# Shaping a nanobody against antibiotic biosynthesis monooxygenase

Our target was antibiotic biosynthesis monooxygenase from Actinomycetes.

Target sequence: MLLVCRFATTPDLLARARTALELLTTADGCLGGELGRSVDEPDRWVLTVRFASVDAYRRALSPFPVREHVVPLLSEALADEPATFETLLRAKAGSVEQHESLRA

Starting nanobody, numbered sequentially along its chain: QVQLQESGGGLVQPGGSLRLSCAASGRINIFAYLGWFRQAPGKGREFVASIIAGIDYTDYTDSVKGRFTISRDNAKNTMYLQMNNLKPEDTATYYCARIPNPSDRRTASNVDHWGQGTQVTVSS

Predicted starting complex, target first:
Amino acid sequence: MLLVCRFATTPDLLARARTALELLTTADGCLGGELGRSVDEPDRWVLTVRFASVDAYRRALSPFPVREHVVPLLSEALADEPATFETLLRAKAGSVEQHESLRA
Amino acid sequence: QVQLQESGGGLVQPGGSLRLSCAASGRINIFAYLGWFRQAPGKGREFVASIIAGIDYTDYTDSVKGRFTISRDNAKNTMYLQMNNLKPEDTATYYCARIPNPSDRRTASNVDHWGQGTQVTVSS
């Protein structure tokens, strides 16, 4: 499960994203996350968070501190693109793993 | 700028069912907090139900739990309120709403965008 949210620059974005990453990456089944800024468009940012499963994603987003501190940030993401994706392929060091889709 | 438009209200007998729809004119982020409020004559707008689709979170006022179901179809950019086992006390104008801050989601004064409202009348 991949969470991918894009932002325009907003006040305190770096500090808010730090809090979001701390909260989300503490959850079991969170594999990591990053906040990046576009090299070509400095007013554009991306937050990415990876989860082992859909259940791990749902569990990570359910605690009250996450709803209070993370969900408001995510709600400010640009709405013209999807933000959640099934992980179907994962690779490291030239080795590719295929994951079964939950869709029939 | 987003416009919200409710539909599906009407007159029903007690025990009946209605499904309200709230169509949005623009894309709304799946992490946005959306909700339904209602207003009976001579009263303020009260919270009914809310949803954050991106995290499968729903909330209901106690008087509608087990009877009402909020849902969202992100592909159609539409929110729904399924109202079952309707009672005369459910009679009100129902409004869909967008709430910018999930931390204070039950208070009408924190809504930043309202629909026009749709009338639900439950008559014995």

The structures, and whether binding went up or down, were all computed predictions that no experiment checked.

## Trial 1

We began with I30→A/S103→T on the nanobody, and the predicted effect was negative. In CDR1, I30 had rested against target T84, while S103 in CDR3 had no regular partner. Alanine may have been too short to reach the threonine, but the variant could not be placed reliably. The starting design remained the running best.

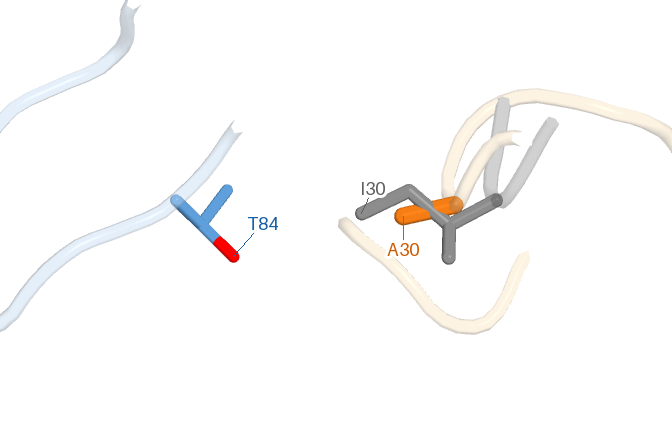
I30→A beside target T84, with the old side chain gray, the new one orange and the target blue. Dashes in these pictures mark polar contacts in a single prediction; a bond that most other predictions lack is treated as absent in the text.

## Trial 2

With A32→E/I52→N/G54→P, the modelled interface deteriorated sharply. Binder A32 had grazed target S75. In CDR2, I52 had leaned on target V71, and the G54 backbone had hydrogen-bonded to target Y57. No dependable pose emerged, but asparagine is a poor partner for valine, and proline restricts the backbone, so either could have contributed.

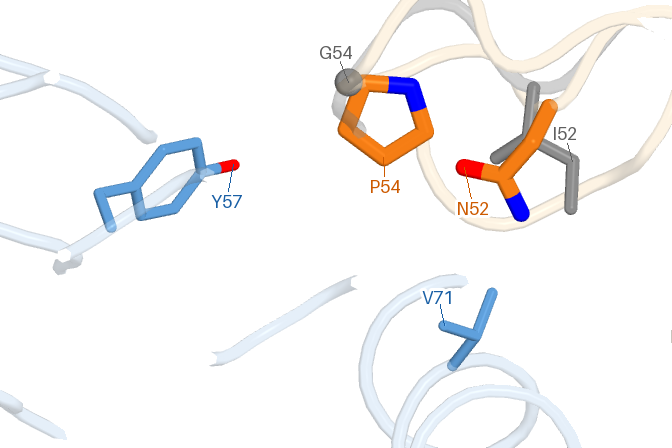
G54→P/I52→N near target Y57 and V71, with the variant laid onto the earlier pose.

## Trial 3

Next came I52→T/I55→Q, which was predicted to diminish binding greatly. Both CDR2 isoleucines had touched target V71, and I55 also reached target L61 and R67. The new contacts were uncertain, though polar side chains probably covered this largely greasy helical patch less well.

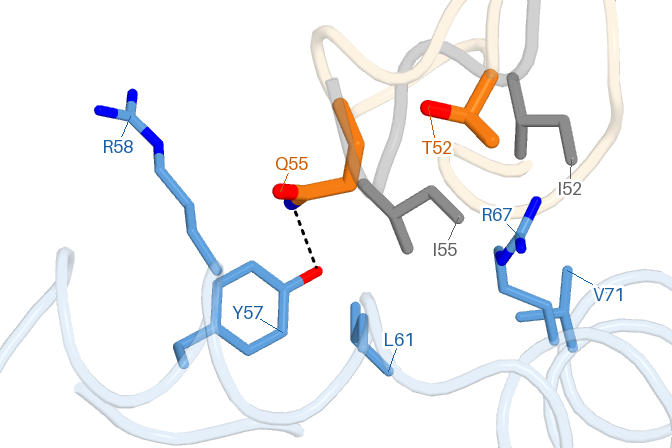
I55→Q/I52→T among target Y57, R58, L61, R67 and V71.

## Trial 4

For N29→H/Y57→R/R105→H, the predicted effect was strongly negative. N29 in CDR1 had hydrogen-bonded to the target backbone at L74 and A77. The binder's own Y57 had lain against target R67, with binder R105 nearby. The swaps thus removed one positive charge near R67 but potentially added another, while replacing a hydrogen-bonding amide. Without a trustworthy pose, we could not tell which mattered.

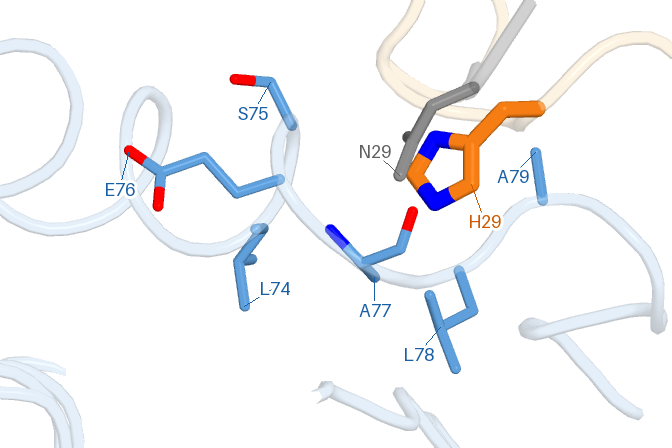
N29→H alongside the target stretch from L74 to A79.

## Trial 5

The swaps G54→A/P102→Y/R105→E were predicted to diminish binding. Binder G54 had bonded through its backbone to target Y57, and P102 in CDR3 had sat against target P72. You might expect glutamate at binder position 105 to turn repulsion from target R67 into attraction. But the variant found no convincing placement, and the old contacts did not explain the loss.

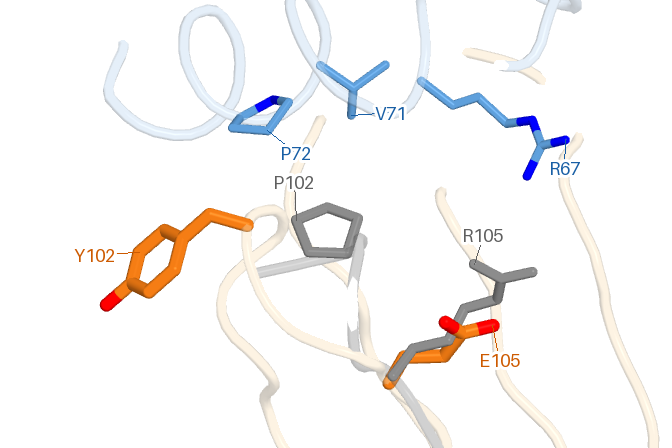
P102→Y/R105→E near target R67, V71 and P72, with the variant superimposed on the earlier pose.

## Trial 6

After R27→K/N29→Q, the modelled interface deteriorated severely. Both CDR1 residues had hydrogen-bonded to the target backbone, R27 at A79 and N29 at L74 and A77. These swaps look conservative, yet such bonds depend on distance and angle, and glutamine's extra carbon may have displaced the amide. The new geometry was unresolved, and we still held the starting design.

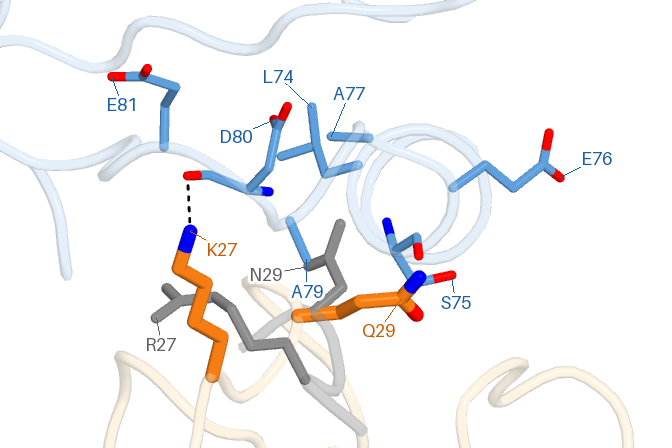
N29→Q/R27→K with target L74 to A77 and A79 to E81.

## Trial 7

The pair Y33→L/R105→P was predicted to boost binding. Position 33 in CDR1 made no lasting target contact before or after. In CDR3, R105 had held its positive charge close to target R67, whereas the neutral proline had no persistent contact. Relief of repulsion was a plausible reason, although the two swaps were not separated. Both entered the running best.

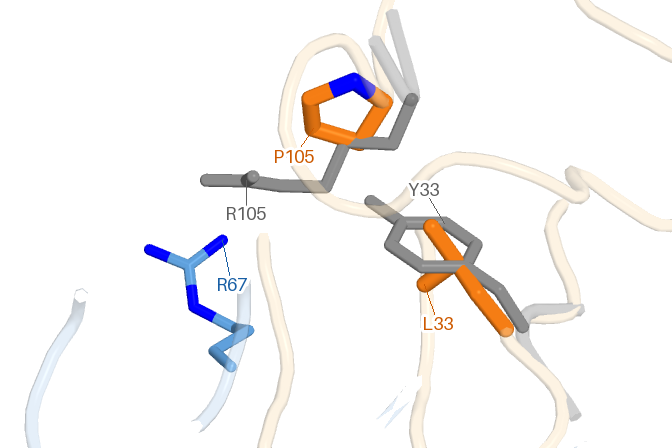
R105→P/Y33→L shown with target R67.

## Trial 8

With G54→A/P100→A/P102→Y, the modelled interface improved greatly. Where binder P102 had met only target P72, tyrosine spread across R67, V71 and P72. Binder A54 kept the backbone bond to target Y57, and A100, like the proline before it, had no stable partner. Elsewhere, binder N29 gained a bond to the target's S75 backbone and contact with A79, while binder F31 picked up target V71 and binder I55 lost it.

A broad ring seems well suited to that surface. Remember, though, that G54→A and P102→Y had also appeared in the unfavorable trial 5, so the accompanying residues apparently mattered. All three swaps were carried forward.

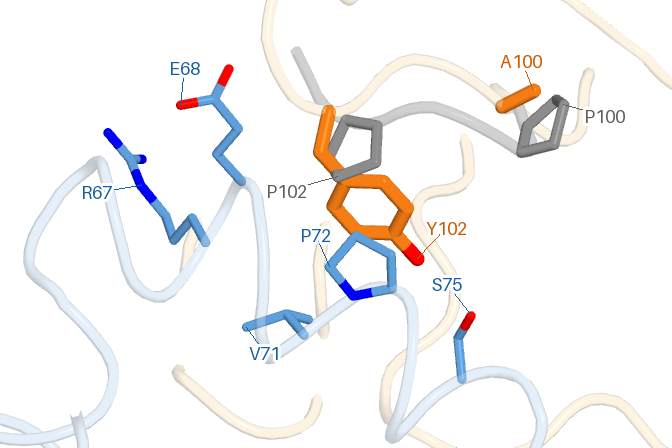
P102→Y/P100→A with target R67, E68, V71, P72 and S75.

## Trial 9

The predicted effect of N29→E/I30→V/A54→N was heavily negative. Binder N29 had been bonding to the target backbone at L74, S75 and A77, with I30 against target T84 and the A54 backbone bonded to target Y57. The variant's position was unclear. One possible cause was that charged glutamate cannot donate hydrogen bonds to backbone carbonyls as asparagine can.

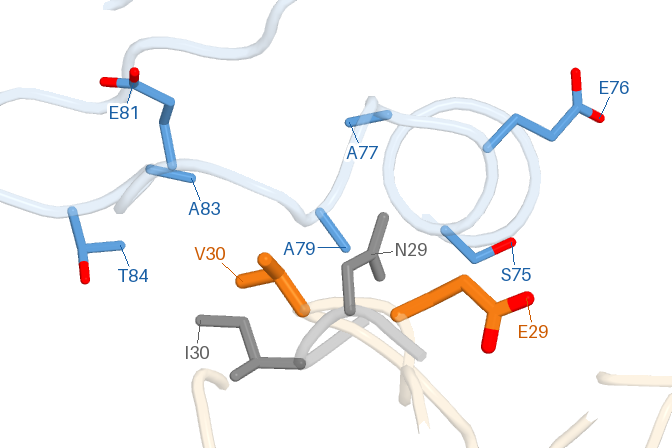
N29→E/I30→V near target residues including S75, A77, A79 and T84.

## Trial 10

Then came Y57→R/R98→S, predicted to diminish binding substantially. Binder R57 still lay against target R67, as the tyrosine had, but now brought like charges together. In CDR3, serine gave up the hydrogen bond from R98 to the target's S75 backbone, and binder S103 lost contact with target E68. Both repulsion and lost contacts probably contributed.

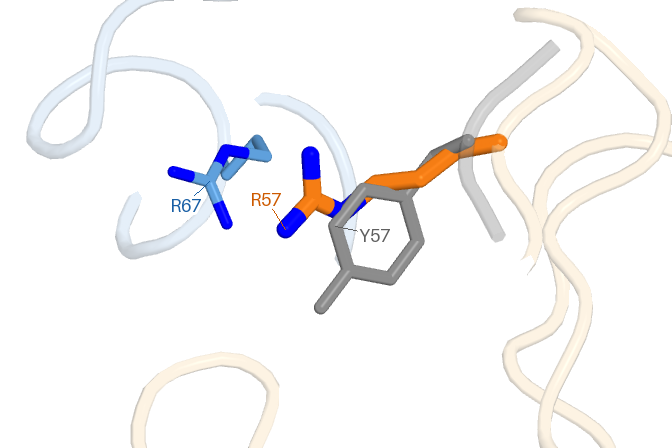
Binder Y57→R next to target R67.

## Trial 11

Under N29→D/R98→S/Y102→W, the modelled interface deteriorated markedly. Binder N29 and R98 had both bonded to the target backbone around S75, while Y102 covered target R67, V71 and P72. Aspartate keeps asparagine's shape without its donor group, serine has little reach, and tryptophan needs more room. With no credible pose, each remained only a possible cause.

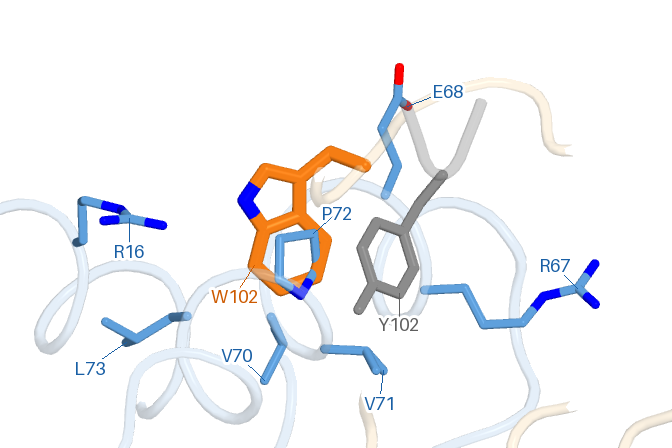
Y102→W near target residues including R67, V71 and P72, with the variant overlaid on the earlier pose.

## Trial 12

For Y57→N/R98→Y/Y102→V, the predicted effect was strongly negative. Both binder tyrosines had touched target R67, with Y102 extending over V71 and P72, and binder R98 had bonded to the target's S75 backbone. Smaller residues may have left the helix uncovered, although the new contacts could not be established.

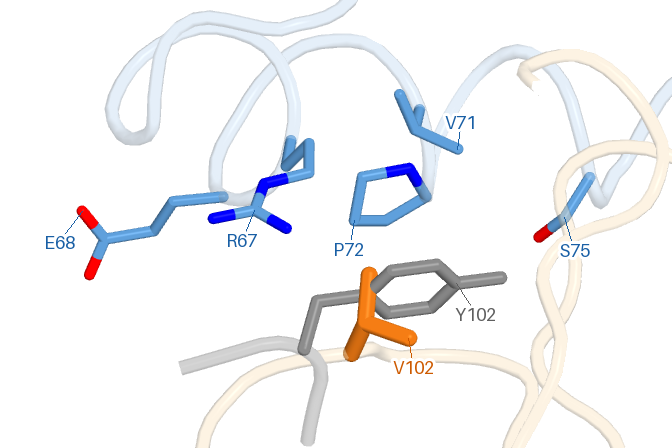
Y102→V by target R67, E68, V71, P72 and S75, with the variant laid onto the earlier pose.

## Trial 13

The combination I28→Y/N29→A/I55→P was predicted to diminish binding sharply. Binder I28 had only brushed target A79, N29 had bonded to the neighboring target backbone, and I55 had rested on target L61. No clear arrangement emerged. Alanine's side chain cannot hydrogen-bond, and every variant replacing N29 had fared much worse, though always alongside other swaps.

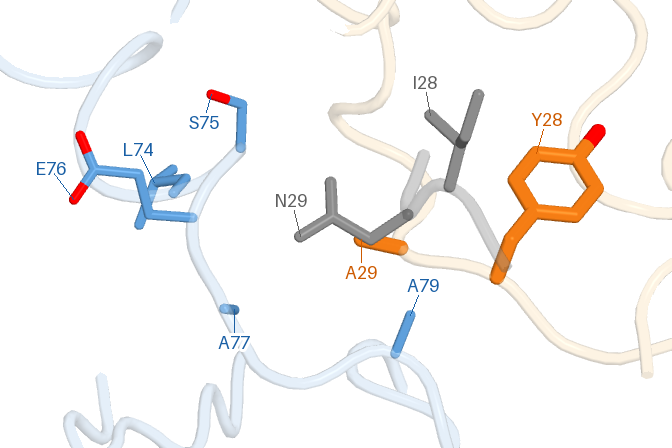
N29→A/I28→Y beside target L74 to A77 and A79.

## Trial 14

With R27→L/I30→Y/D56→G, the predicted effect was positive. Binder L27 gave up arginine's bond to the target's A79 backbone but settled against A79 and D80. Y30 lost isoleucine's contact with target T84, and G56 merely skimmed target R58, where aspartate had formed a salt bridge.

So where did the gain come from? Binder K76, in the framework, formed new hydrogen bonds to the target backbone at A79 and E81, which may have outweighed those losses. The three swaps joined the running best together.

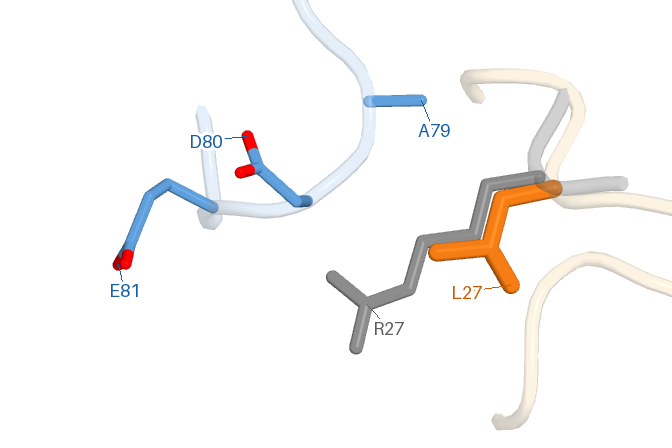
R27→L against target A79, D80 and E81.

## Trial 15

Following L27→S/Y102→V, the modelled interface deteriorated greatly. Serine hardly reached target A79 and lost D80. Valine kept only target P72, whereas tyrosine had also covered R67 and V71 and, by now, hydrogen-bonded to S75. Other contacts went too: binder F31 with target V71, binder I52 with target R67, and binder K76 with the target's A79 backbone. Shrinking both side chains seemed to loosen the wider fit.

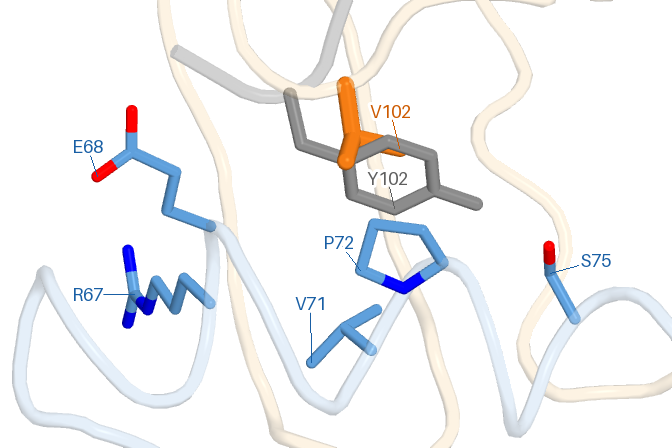
Y102→V facing target R67, E68, V71, P72 and S75.

## Trial 16

The swaps F31→G/Y102→G were predicted to diminish binding severely. F31 in CDR1 had nestled among target L3, V71, L74 and S75, and Y102 had covered the adjoining helical surface. The nanobody adopted a different pose, with the G31 backbone bonding to the target's A79 backbone and the G102 backbone to target S75. Those bonds apparently could not replace the packing of the aromatic rings.

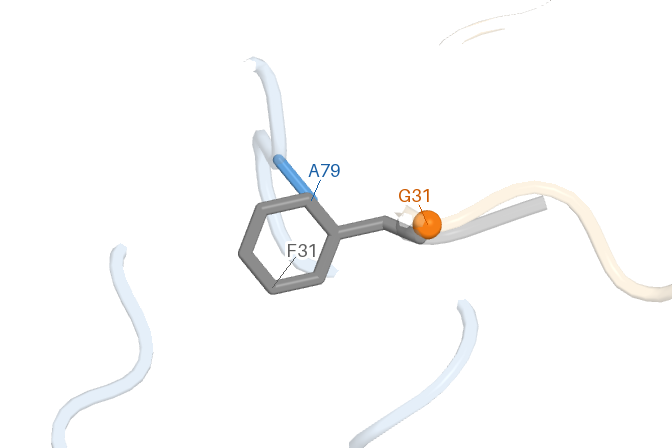
F31→G near target A79, with the old binder laid onto the new pose.

## The final design and what this target wants

The best design overall came from trial 14. It carried R27→L/I30→Y/Y33→L/G54→A/D56→G/P100→A/P102→Y/R105→P, and its confidently modelled interface was greatly improved over the start.

Final sequence: QVQLQESGGGLVQPGGSLRLSCAASGLINYFALLGWFRQAPGKGREFVASIIAAIGYTDYTDSVKGRFTISRDNAKNTMYLQMNNLKPEDTATYYCARIANYSDPRTASNVDHWGQGTQVTVSS

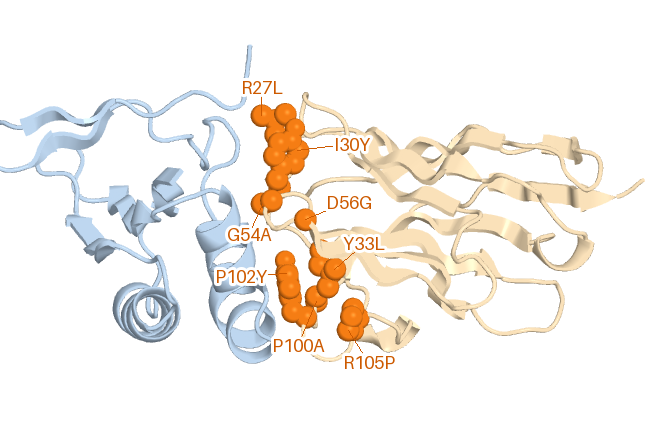
The whole final complex, with the target pale blue, the binder pale orange and side chains that differ from the start as orange spheres.

So what should you take away? The predictions favored aromatic rings at binder positions 31 and 102, with phenylalanine against target L3, V71, L74 and S75, and tyrosine across target R67, V71 and P72. They favored asparagine at binder position 29, bonding to the target backbone at L74, S75 and A77.

In CDR2, the preferred designs kept hydrophobic I52 and I55 against target V71 and L61 respectively, and uncharged, aromatic Y57 against target R67. Binder L27 and K76 engaged the target loop around A79, and binder S103 hydrogen-bonded to target E68. Packing on target T84 and the salt bridge to target R58 appeared dispensable.

Because swaps always came in groups, these lessons remain inferences. With that caution, the predictions favored avoiding positive charge near target R67, polar replacements for the CDR2 isoleucines, smaller residues in place of the interface rings, and replacement of binder N29 or R98.